# Side-chain requirements of a nanobody interface with a DICT domain

## The sequences and the site

The target is a DICT domain-containing protein from Actinomycetota, possibly a single domain of it: MRQASKSLLLEVSRHLERQAMSSTSSAVVLATFQNPRHLTPATVDRYSSLAAQAAFVGALGADMPAEPATGVRGATLEQGDPVLGEWDVAVIGPHFAGALVSRDLGDDGPDHDRRFSYVLTHDRTLAVQVACALMARV

The starting binder is a nanobody of 116 residues: EVQLVESGGGQVETGGSLRLSCQASGSISSFYAVAWFRQRPGKEREFVATIRIGLGEETYGSSVKGRFTISRDNAKSTVYLQMNSLKPEDTAVYYCYAEKGAERSWGQGTQVTVSS

Predicted structure:
């Protein structure tokens, strides 16, 4: 299990999201958010743009609104769900597949320097497994 | 339909160890995740540990991290929870939980009692 800073995982997650912005617009994007405060106006704008291009965008987390950004399907994770508190991103398209699964290590450092354990995969079978698990919660 | 059967529960003294087993009715190699939850009398069910079978990722609840270890044996279609340095507050019914595609399955539970 590898560790990385929040700032690096932000770049990794944005890399995965950019794969969904292809001209074919057939991608499925599913993400979990550790905390509702991470739905900043910038993130809301980014996810609205994803929803305009992708076939489906789902956002999951504690206390998640039904439509957290225009075109995005929101889903609230129940207390006790093992996915609750994770920061996951799964992107499945016809020519690419990838998933980031990560979790805060609980350190007290500055937000951008907080460390996460993570797994990143481009194996389509594994990425689809992540996507299916997240979709089942939508 | 996935069926899960837990075993290995029982009574143990504080500081002791137990190993729980969760055997699935079929191969676990295609499962997304297998997890353990527990429920103390009068309390809500709480997360204990999970293993993502394909990814190999293991996650632990804060109250058990460093004392409990989740593992699997794909050939036996079994997931284990090794519980060390047990405390009276670990007393609970422990449930196995699995995800395969969209299917979510629970075992019947096994009682663990940690005596002073």
């Amino acid at each position: 299990m590898r560790q990385a800073s929040k700032s690096l995982l932000l770049e990794v997650s944005r890399h995965l999201e950019r794969q969904a912005m292809s001209s074919t617009s057939s991608a499925v994007v599913l993400a979990t958010f550790q905390n509702p405060r991470h739905l900043t106006p910038a993130t809301v704008d980014r996810y609205s743009s994803l929803a305009a291009q992708a076939a489906f965008v789902g956002a999951l987390g504690a206390d998640m609104p039904a439509e957290p950004a225009t075109g995005v399907r929101g889903a609230t994770l129940e207390q006790g769900d093992p996915v609750l508190g994770e920061w996951d991103v799964a992107v499945i398209g016809p020519h690419f597949a990838g998933a980031l699964v990560s979790r805060d290590l609980g350190d007290d450092g500055p937000d951008h320097d907080r460390r996460f354990s993570y797994v990143l995969t481009h194996d389509r079978t594994l990425a689809v497994q992540v996507a299916c698990a997240l979709m089942a919660r939508v | 339909e996935v069926q899960l059967v837990e075993s290995g529960g029982g009574q143990v003294e504080t500081g002791g160890s137990l190993r729980l087993s969760c055997q699935a009715s079929g191969s676990i190699s295609s499962f997304y995740a297998v997890a353990w939850f527990r429920q103390r009398p009068g309390k809500e069910r709480e997360f204990v540990a999970t293993i993502r079978i394909g990814l190999g990722e293991e996650t632990y609840g804060s109250s058990v991290k460093g004392r409990f270890t989740i593992s699997r044996d794909n050939a036996k279609s079994t997931v284990y929870l090794q519980m060390n340095s047990l405390k009276p507050e670990d007393t609970a019914v422990y449930y196995c939980y699995a995800e395969k595609g969209a299917e979510r399955s629970w075992g019947q539970g096994t009682q663990v009692t940690v005596s002073s």

Residues are numbered sequentially along each chain, without an antibody numbering scheme. All structures and changes in binding described here are predictions, and none has been measured.

The site combines a helical face running from Leu126 to Arg137, strands carrying Val101, Arg103, Val119 and Thr121, and a loop carrying Pro82 and Glu86. From the binder, Tyr32 of CDR1 lies on the helix, Leu55 of CDR2 spans helix and strands, and Phe37, Phe47 and Tyr97 gather around the target's Pro82. Salt bridges join the binder's Arg52 to Glu86 and its Glu99 to Arg137. Each mutant is made from, and compared with, the parent sequence, meaning the best design up to that point.

## CDR contacts with the helix, strands and loop

The mutant combining arginine 52 to tryptophan, tyrosine 97 to histidine and arginine 104 to aspartate is predicted to bind far less tightly than the parent sequence. In the parent, these residues engage the target's Glu86 and Val101, Pro82, and Arg137, respectively. The mutant has no reliable placement on the target, and the loss cannot be assigned to any single mutation.

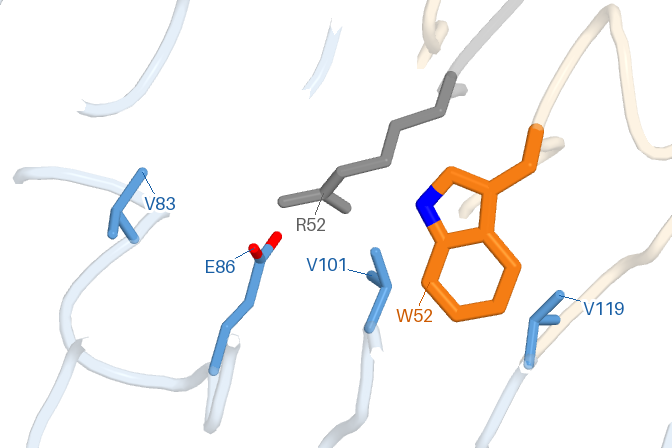
Arginine 52 to tryptophan near the target's Val83, Glu86, Val101 and Val119, with the old side chain gray, the new one orange and target residues blue. Dashes in these pictures mark polar contacts in a single prediction; the description keeps to bonds found in a majority of the models.

Tyrosine 32 to proline is a large predicted setback. The tyrosine covers the target's Gln129, Val130 and Ala133, whereas the mutant yields no trustworthy complex. Proline offers much less surface and restricts the backbone, either of which could unsettle CDR1.

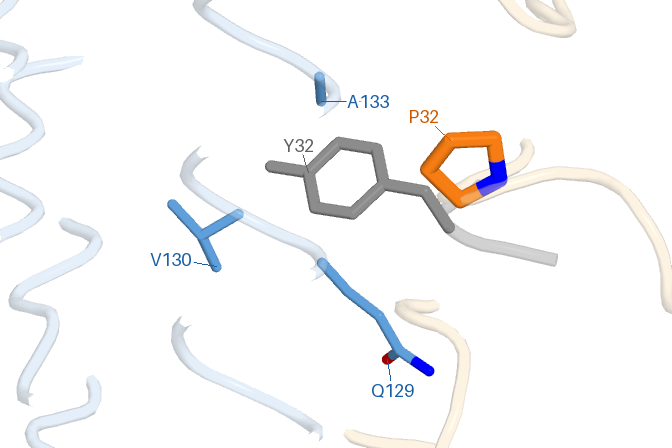
Tyrosine 32 to proline beside the target's Gln129, Val130 and Ala133.

Our model suggests that leucine 55 to phenylalanine leaves recognition of the target about the same. The ring retains the leucine's contacts with the target's Val119, Thr121 and Leu126 and also reaches Val130. This largely nonpolar patch seems to accept either hydrophobic side chain, and the parent keeps leucine.

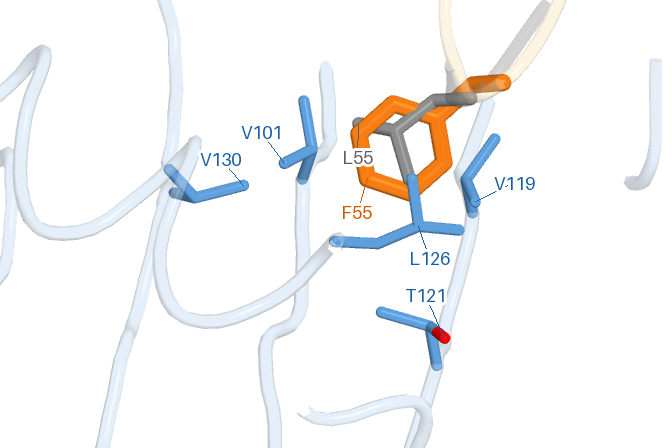
Leucine 55 to phenylalanine among the target's Val101, Val119, Thr121, Leu126 and Val130.

Tyrosine 32 to phenylalanine is a probable impairment, and a large one. Only a hydroxyl is removed, yet the binder's position becomes uncertain. The hydroxyl may matter, although the tyrosine's contacts along the target helix do not explain why.

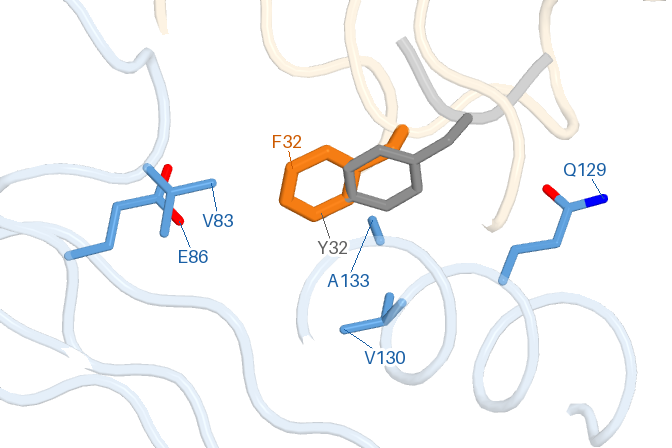
Tyrosine 32 to phenylalanine with the target's Val83, Glu86, Gln129, Val130 and Ala133.

On its own, arginine 52 to tryptophan is expected to bind much more weakly than the parent. Arginine pairs with the target's Glu86 and rests against Val101, but a bulky, neutral indole cannot form that salt bridge, and no dependable complex emerges. This mutation could account for the earlier triple mutant's result, leaving its other mutations unjudged.

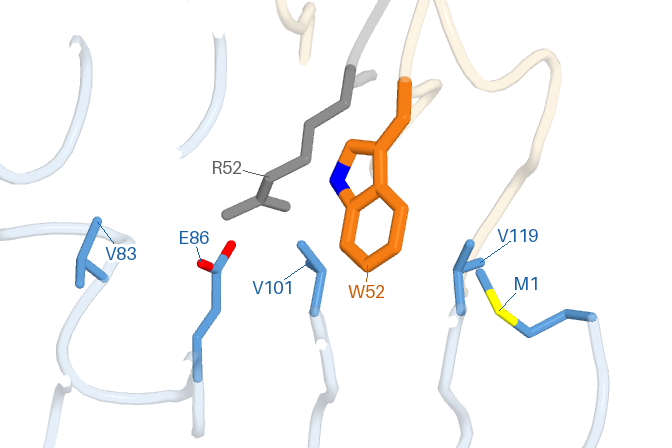
Arginine 52 to tryptophan near the target's Met1, Val83, Glu86, Val101 and Val119.

## The charged contacts and the CDR2 loop

For arginine 104 to valine, the prediction is a setback. The binder's arginine lies against the target's Arg137, so removing it might be expected to relieve repulsion. Valine, however, makes no lasting contact with the target. The lost packing may outweigh any electrostatic relief, even though the binder's Leu55 gains a contact with Val101.

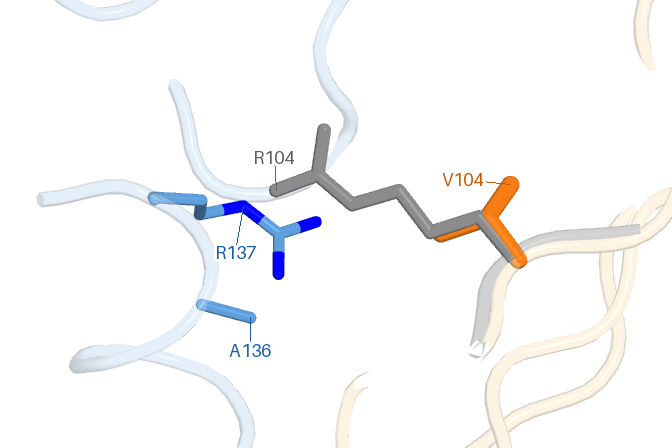
Arginine 104 to valine beside the target's Ala136 and Arg137.

Our model suggests that tyrosine 32 to phenylalanine, threonine 59 to tyrosine and glutamate 99 to glutamine together strongly hinder recognition. The parent's Thr59 meets the target's Arg103, and its Glu99 pairs with Arg137, a salt bridge unavailable to glutamine. The mutant cannot be placed with confidence, but Phe32 alone has that effect, so little is learned about its companions.

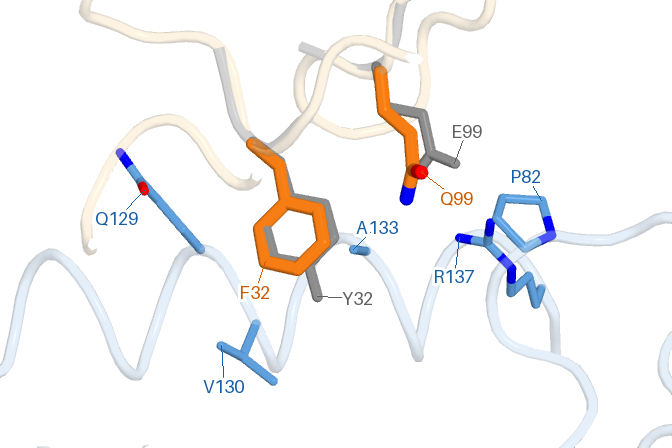
Tyrosine 32 to phenylalanine and glutamate 99 to glutamine, laid onto the parent's pose near the target's Pro82, Gln129, Val130, Ala133 and Arg137.

Arginine 52 to asparagine, with glutamate 58 to leucine and threonine 59 to serine, probably impairs binding severely. Asparagine lacks the charge and reach that suit the target's Glu86, serine trims the side chain touching Arg103, and the binder's Glu58 has no persistent contact to lose. No credible complex results. Loss of the salt bridge is a plausible cause, though it is not isolated here.

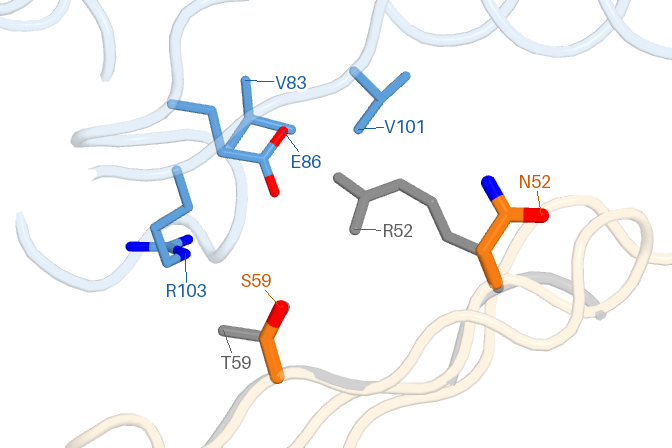
Arginine 52 to asparagine and threonine 59 to serine, laid onto the parent's pose near the target's Val83, Glu86, Val101 and Arg103.

The glycine 54 to proline mutant is predicted to bind far less tightly than the parent. The glycine only grazes the target's Leu126 and Gln129, yet the mutant's placement is unresolved. CDR2 may need a backbone conformation, or a close approach to the helix, that proline prevents.

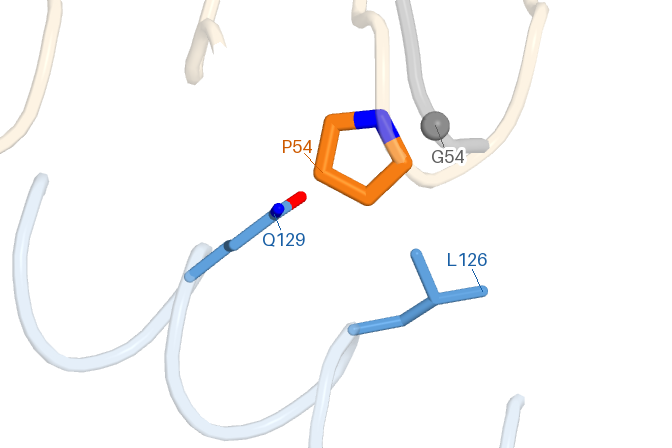
Glycine 54 to proline, laid onto the parent's pose beside the target's Leu126 and Gln129.

Arginine 52 to lysine is a large computed improvement, and this mutant becomes the parent sequence. Lysine preserves both the salt bridge to the target's Glu86 and the contact with Val101. Nearby, the binder's Leu55 exchanges Thr121 for Val101, and its Glu57 loses contact with Val119. The slimmer cation may fit better where tryptophan, bulky and uncharged, fares poorly, but the contacts do not explain the size of the gain.

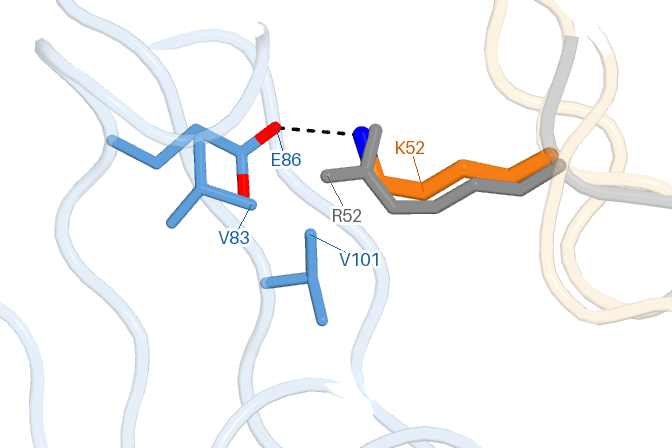
Arginine 52 to lysine with the target's Val83, Glu86 and Val101.

## The loops along the helix and strands

Our model suggests that alanine 102 to leucine enhances recognition. Where alanine just brushes the target's Ala136, leucine lies against Cys132, Met135 and Ala136, plausibly burying more nonpolar helix surface. The binder's Arg104 also gains a salt bridge to the target's Asp81. Leu102 joins Lys52 in the parent sequence.

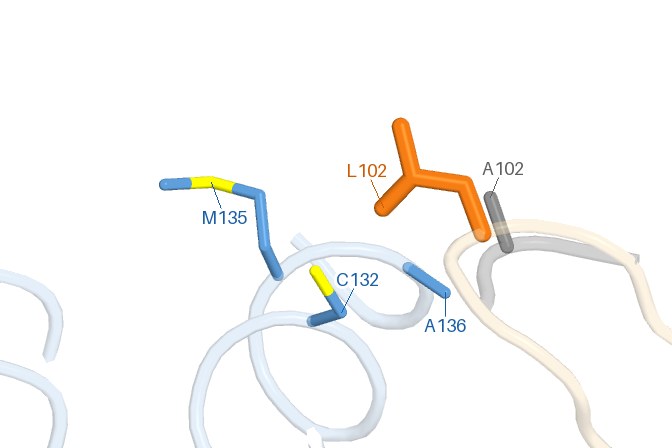
Alanine 102 to leucine against the target's Cys132, Met135 and Ala136.

Combining serine 29 to threonine, tyrosine 32 to arginine and glycine 101 to leucine is likely to impair binding greatly. In the parent, Ser29 skims the target's Gln129, and Gly101 skims Cys132 and Ala133. The mutant has no convincing docked position. Replacing the ring at position 32 with a charge is a likely cause, although leucine could also crowd the helix.

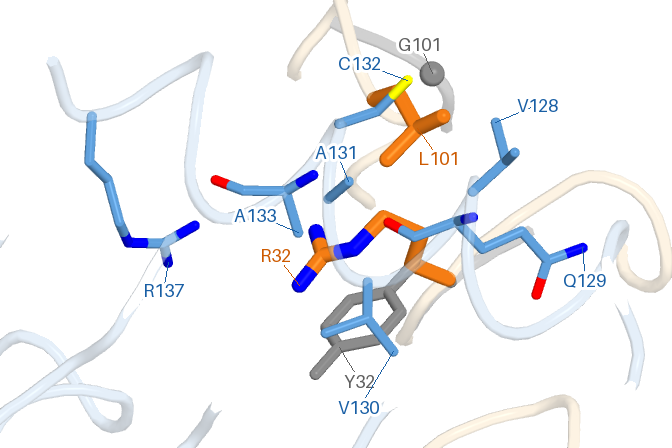
Tyrosine 32 to arginine and glycine 101 to leucine, laid onto the parent's pose along the target's Val128 to Ala133 and Arg137.

The leucine 55 to asparagine mutant is expected to bind much less tightly than the parent. Leucine sits among the target's Val101, Val119 and Leu126, whereas asparagine holds no stable contact and the binder docks differently. Given the tolerance of phenylalanine, this position appears to need a hydrophobic side chain.

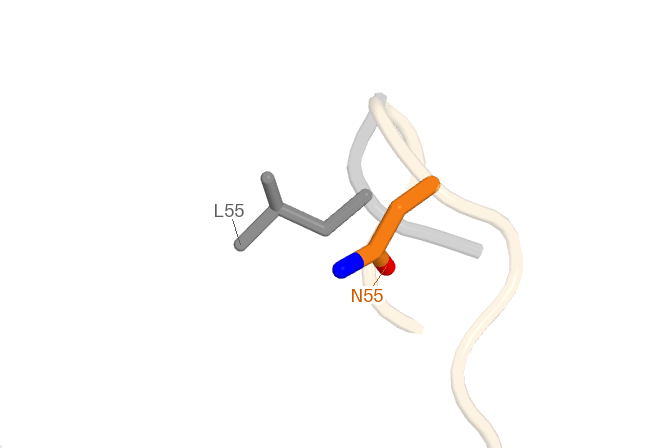
Leucine 55 to asparagine, with the parent binder laid onto the new pose and no target residue close enough to draw.

Serine 29 to aspartate, phenylalanine 31 to valine and glycine 54 to aspartate amount to a major predicted setback. The original residues all lightly touch the target's Gln129, and Gly54 also approaches Leu126. The binder adopts another orientation, in which none of the replacements keeps hold of the target. Added charge beside the helix may be unfavorable, but the individual effects cannot be separated.

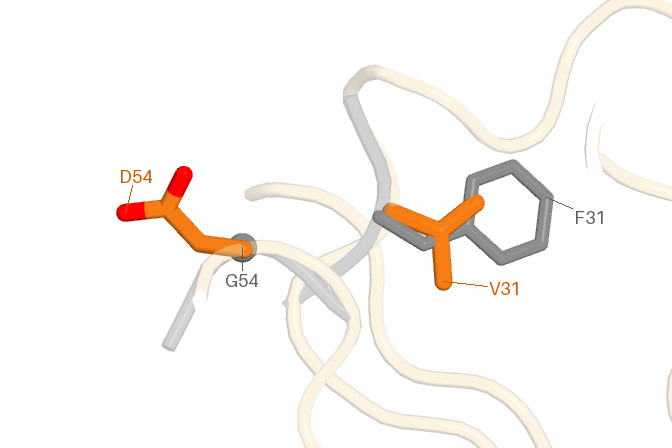
Glycine 54 to aspartate and phenylalanine 31 to valine, with the parent binder laid onto the new pose and no target residue close enough to draw.

Our model suggests that tyrosine 32 to phenylalanine, now in the parent carrying Lys52 and Leu102, strongly hinders recognition. The binder shifts so that the ring meets the target's Arg103 instead of Gln129, Val130 and Ala133. The preference for tyrosine thus holds in both backgrounds, though its basis remains unclear.

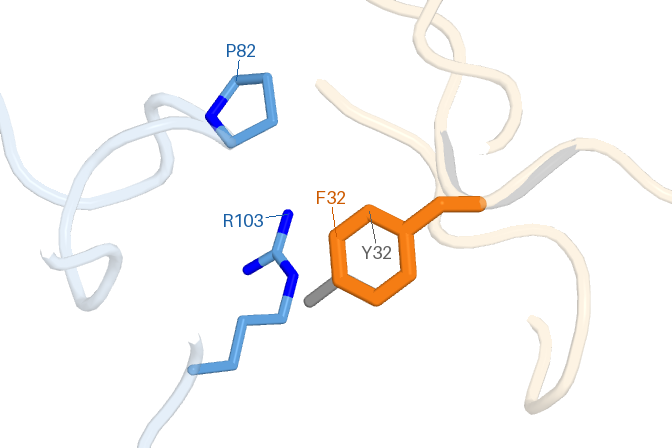
Tyrosine 32 to phenylalanine, with the parent binder laid onto the new pose near the target's Pro82 and Arg103.

Glycine 56 to asparagine, glutamate 57 to phenylalanine and lysine 100 to arginine together give a probable improvement, and all are carried forward. Glu57 only fringes the target's Val101, Arg103 and Ser117, whereas Phe57 spreads across Met1, Val101, Ser102, Ser117, Tyr118 and Val119. Positions 56 and 100 make no consistent contact before or after, so the ring is the likeliest contributor, although it is not tested alone.

Elsewhere, the binder's Ala35, Phe37 and Phe47 gain contacts with the target's Pro82, Gly80 and Arg103, respectively. Its Ser30 loses a backbone hydrogen bond to Gln129, and Leu102 withdraws from Cys132 and Met135.

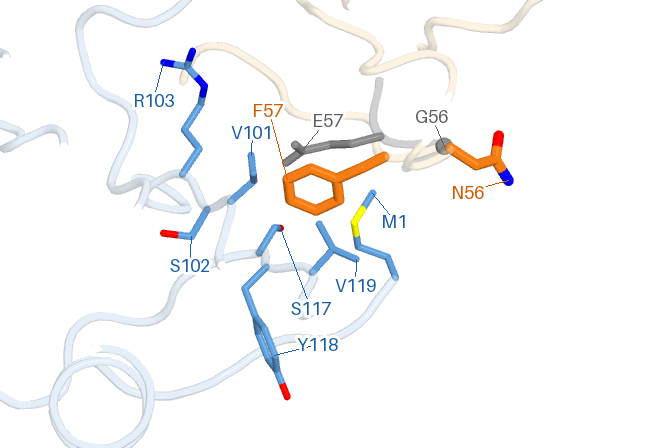
Glutamate 57 to phenylalanine and glycine 56 to asparagine near the target's Met1, Val101 to Arg103 and Ser117 to Val119.

## The interface as a whole

The best design carries Lys52, Asn56, Phe57, Arg100 and Leu102. Its interface is modelled with confidence, and it is predicted to bind far better than the starting nanobody.

Its sequence is: EVQLVESGGGQVETGGSLRLSCQASGSISSFYAVAWFRQRPGKEREFVATIKIGLNFETYGSSVKGRFTISRDNAKSTVYLQMNSLKPEDTAVYYCYAERGLERSWGQGTQVTVSS

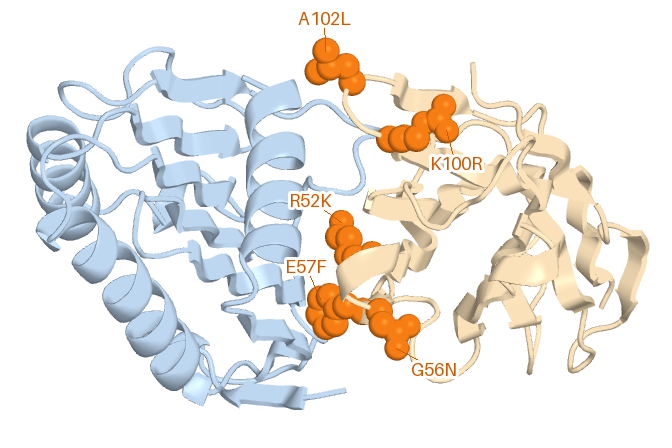
The final complex, with the target pale blue, the binder pale orange and the side chains that differ from the start as orange spheres.

Against this target, the predictions favor tyrosine at binder position 32, lying on the helix, and a cation at 52 for the target's Glu86, with lysine well ahead of arginine. They favor hydrophobic side chains at 55 and probably 57 over the target's Val101 and Val119, and leucine at 102 beside Ala136. At 104, arginine is preferred to valine despite the neighboring like charge.

Other modelled contacts are not tested individually. These include the binder's aromatic residues around the target's Gly80 to Pro82, the salt bridges from its Glu99 to Arg137 and its Lys65 to Asp107, and a hydrogen bond from its Thr59 to Arg103.

The predictions argue against replacing the binder's Tyr32, even with phenylalanine, and against an uncharged residue at 52, a small polar one at 55 or proline at 54.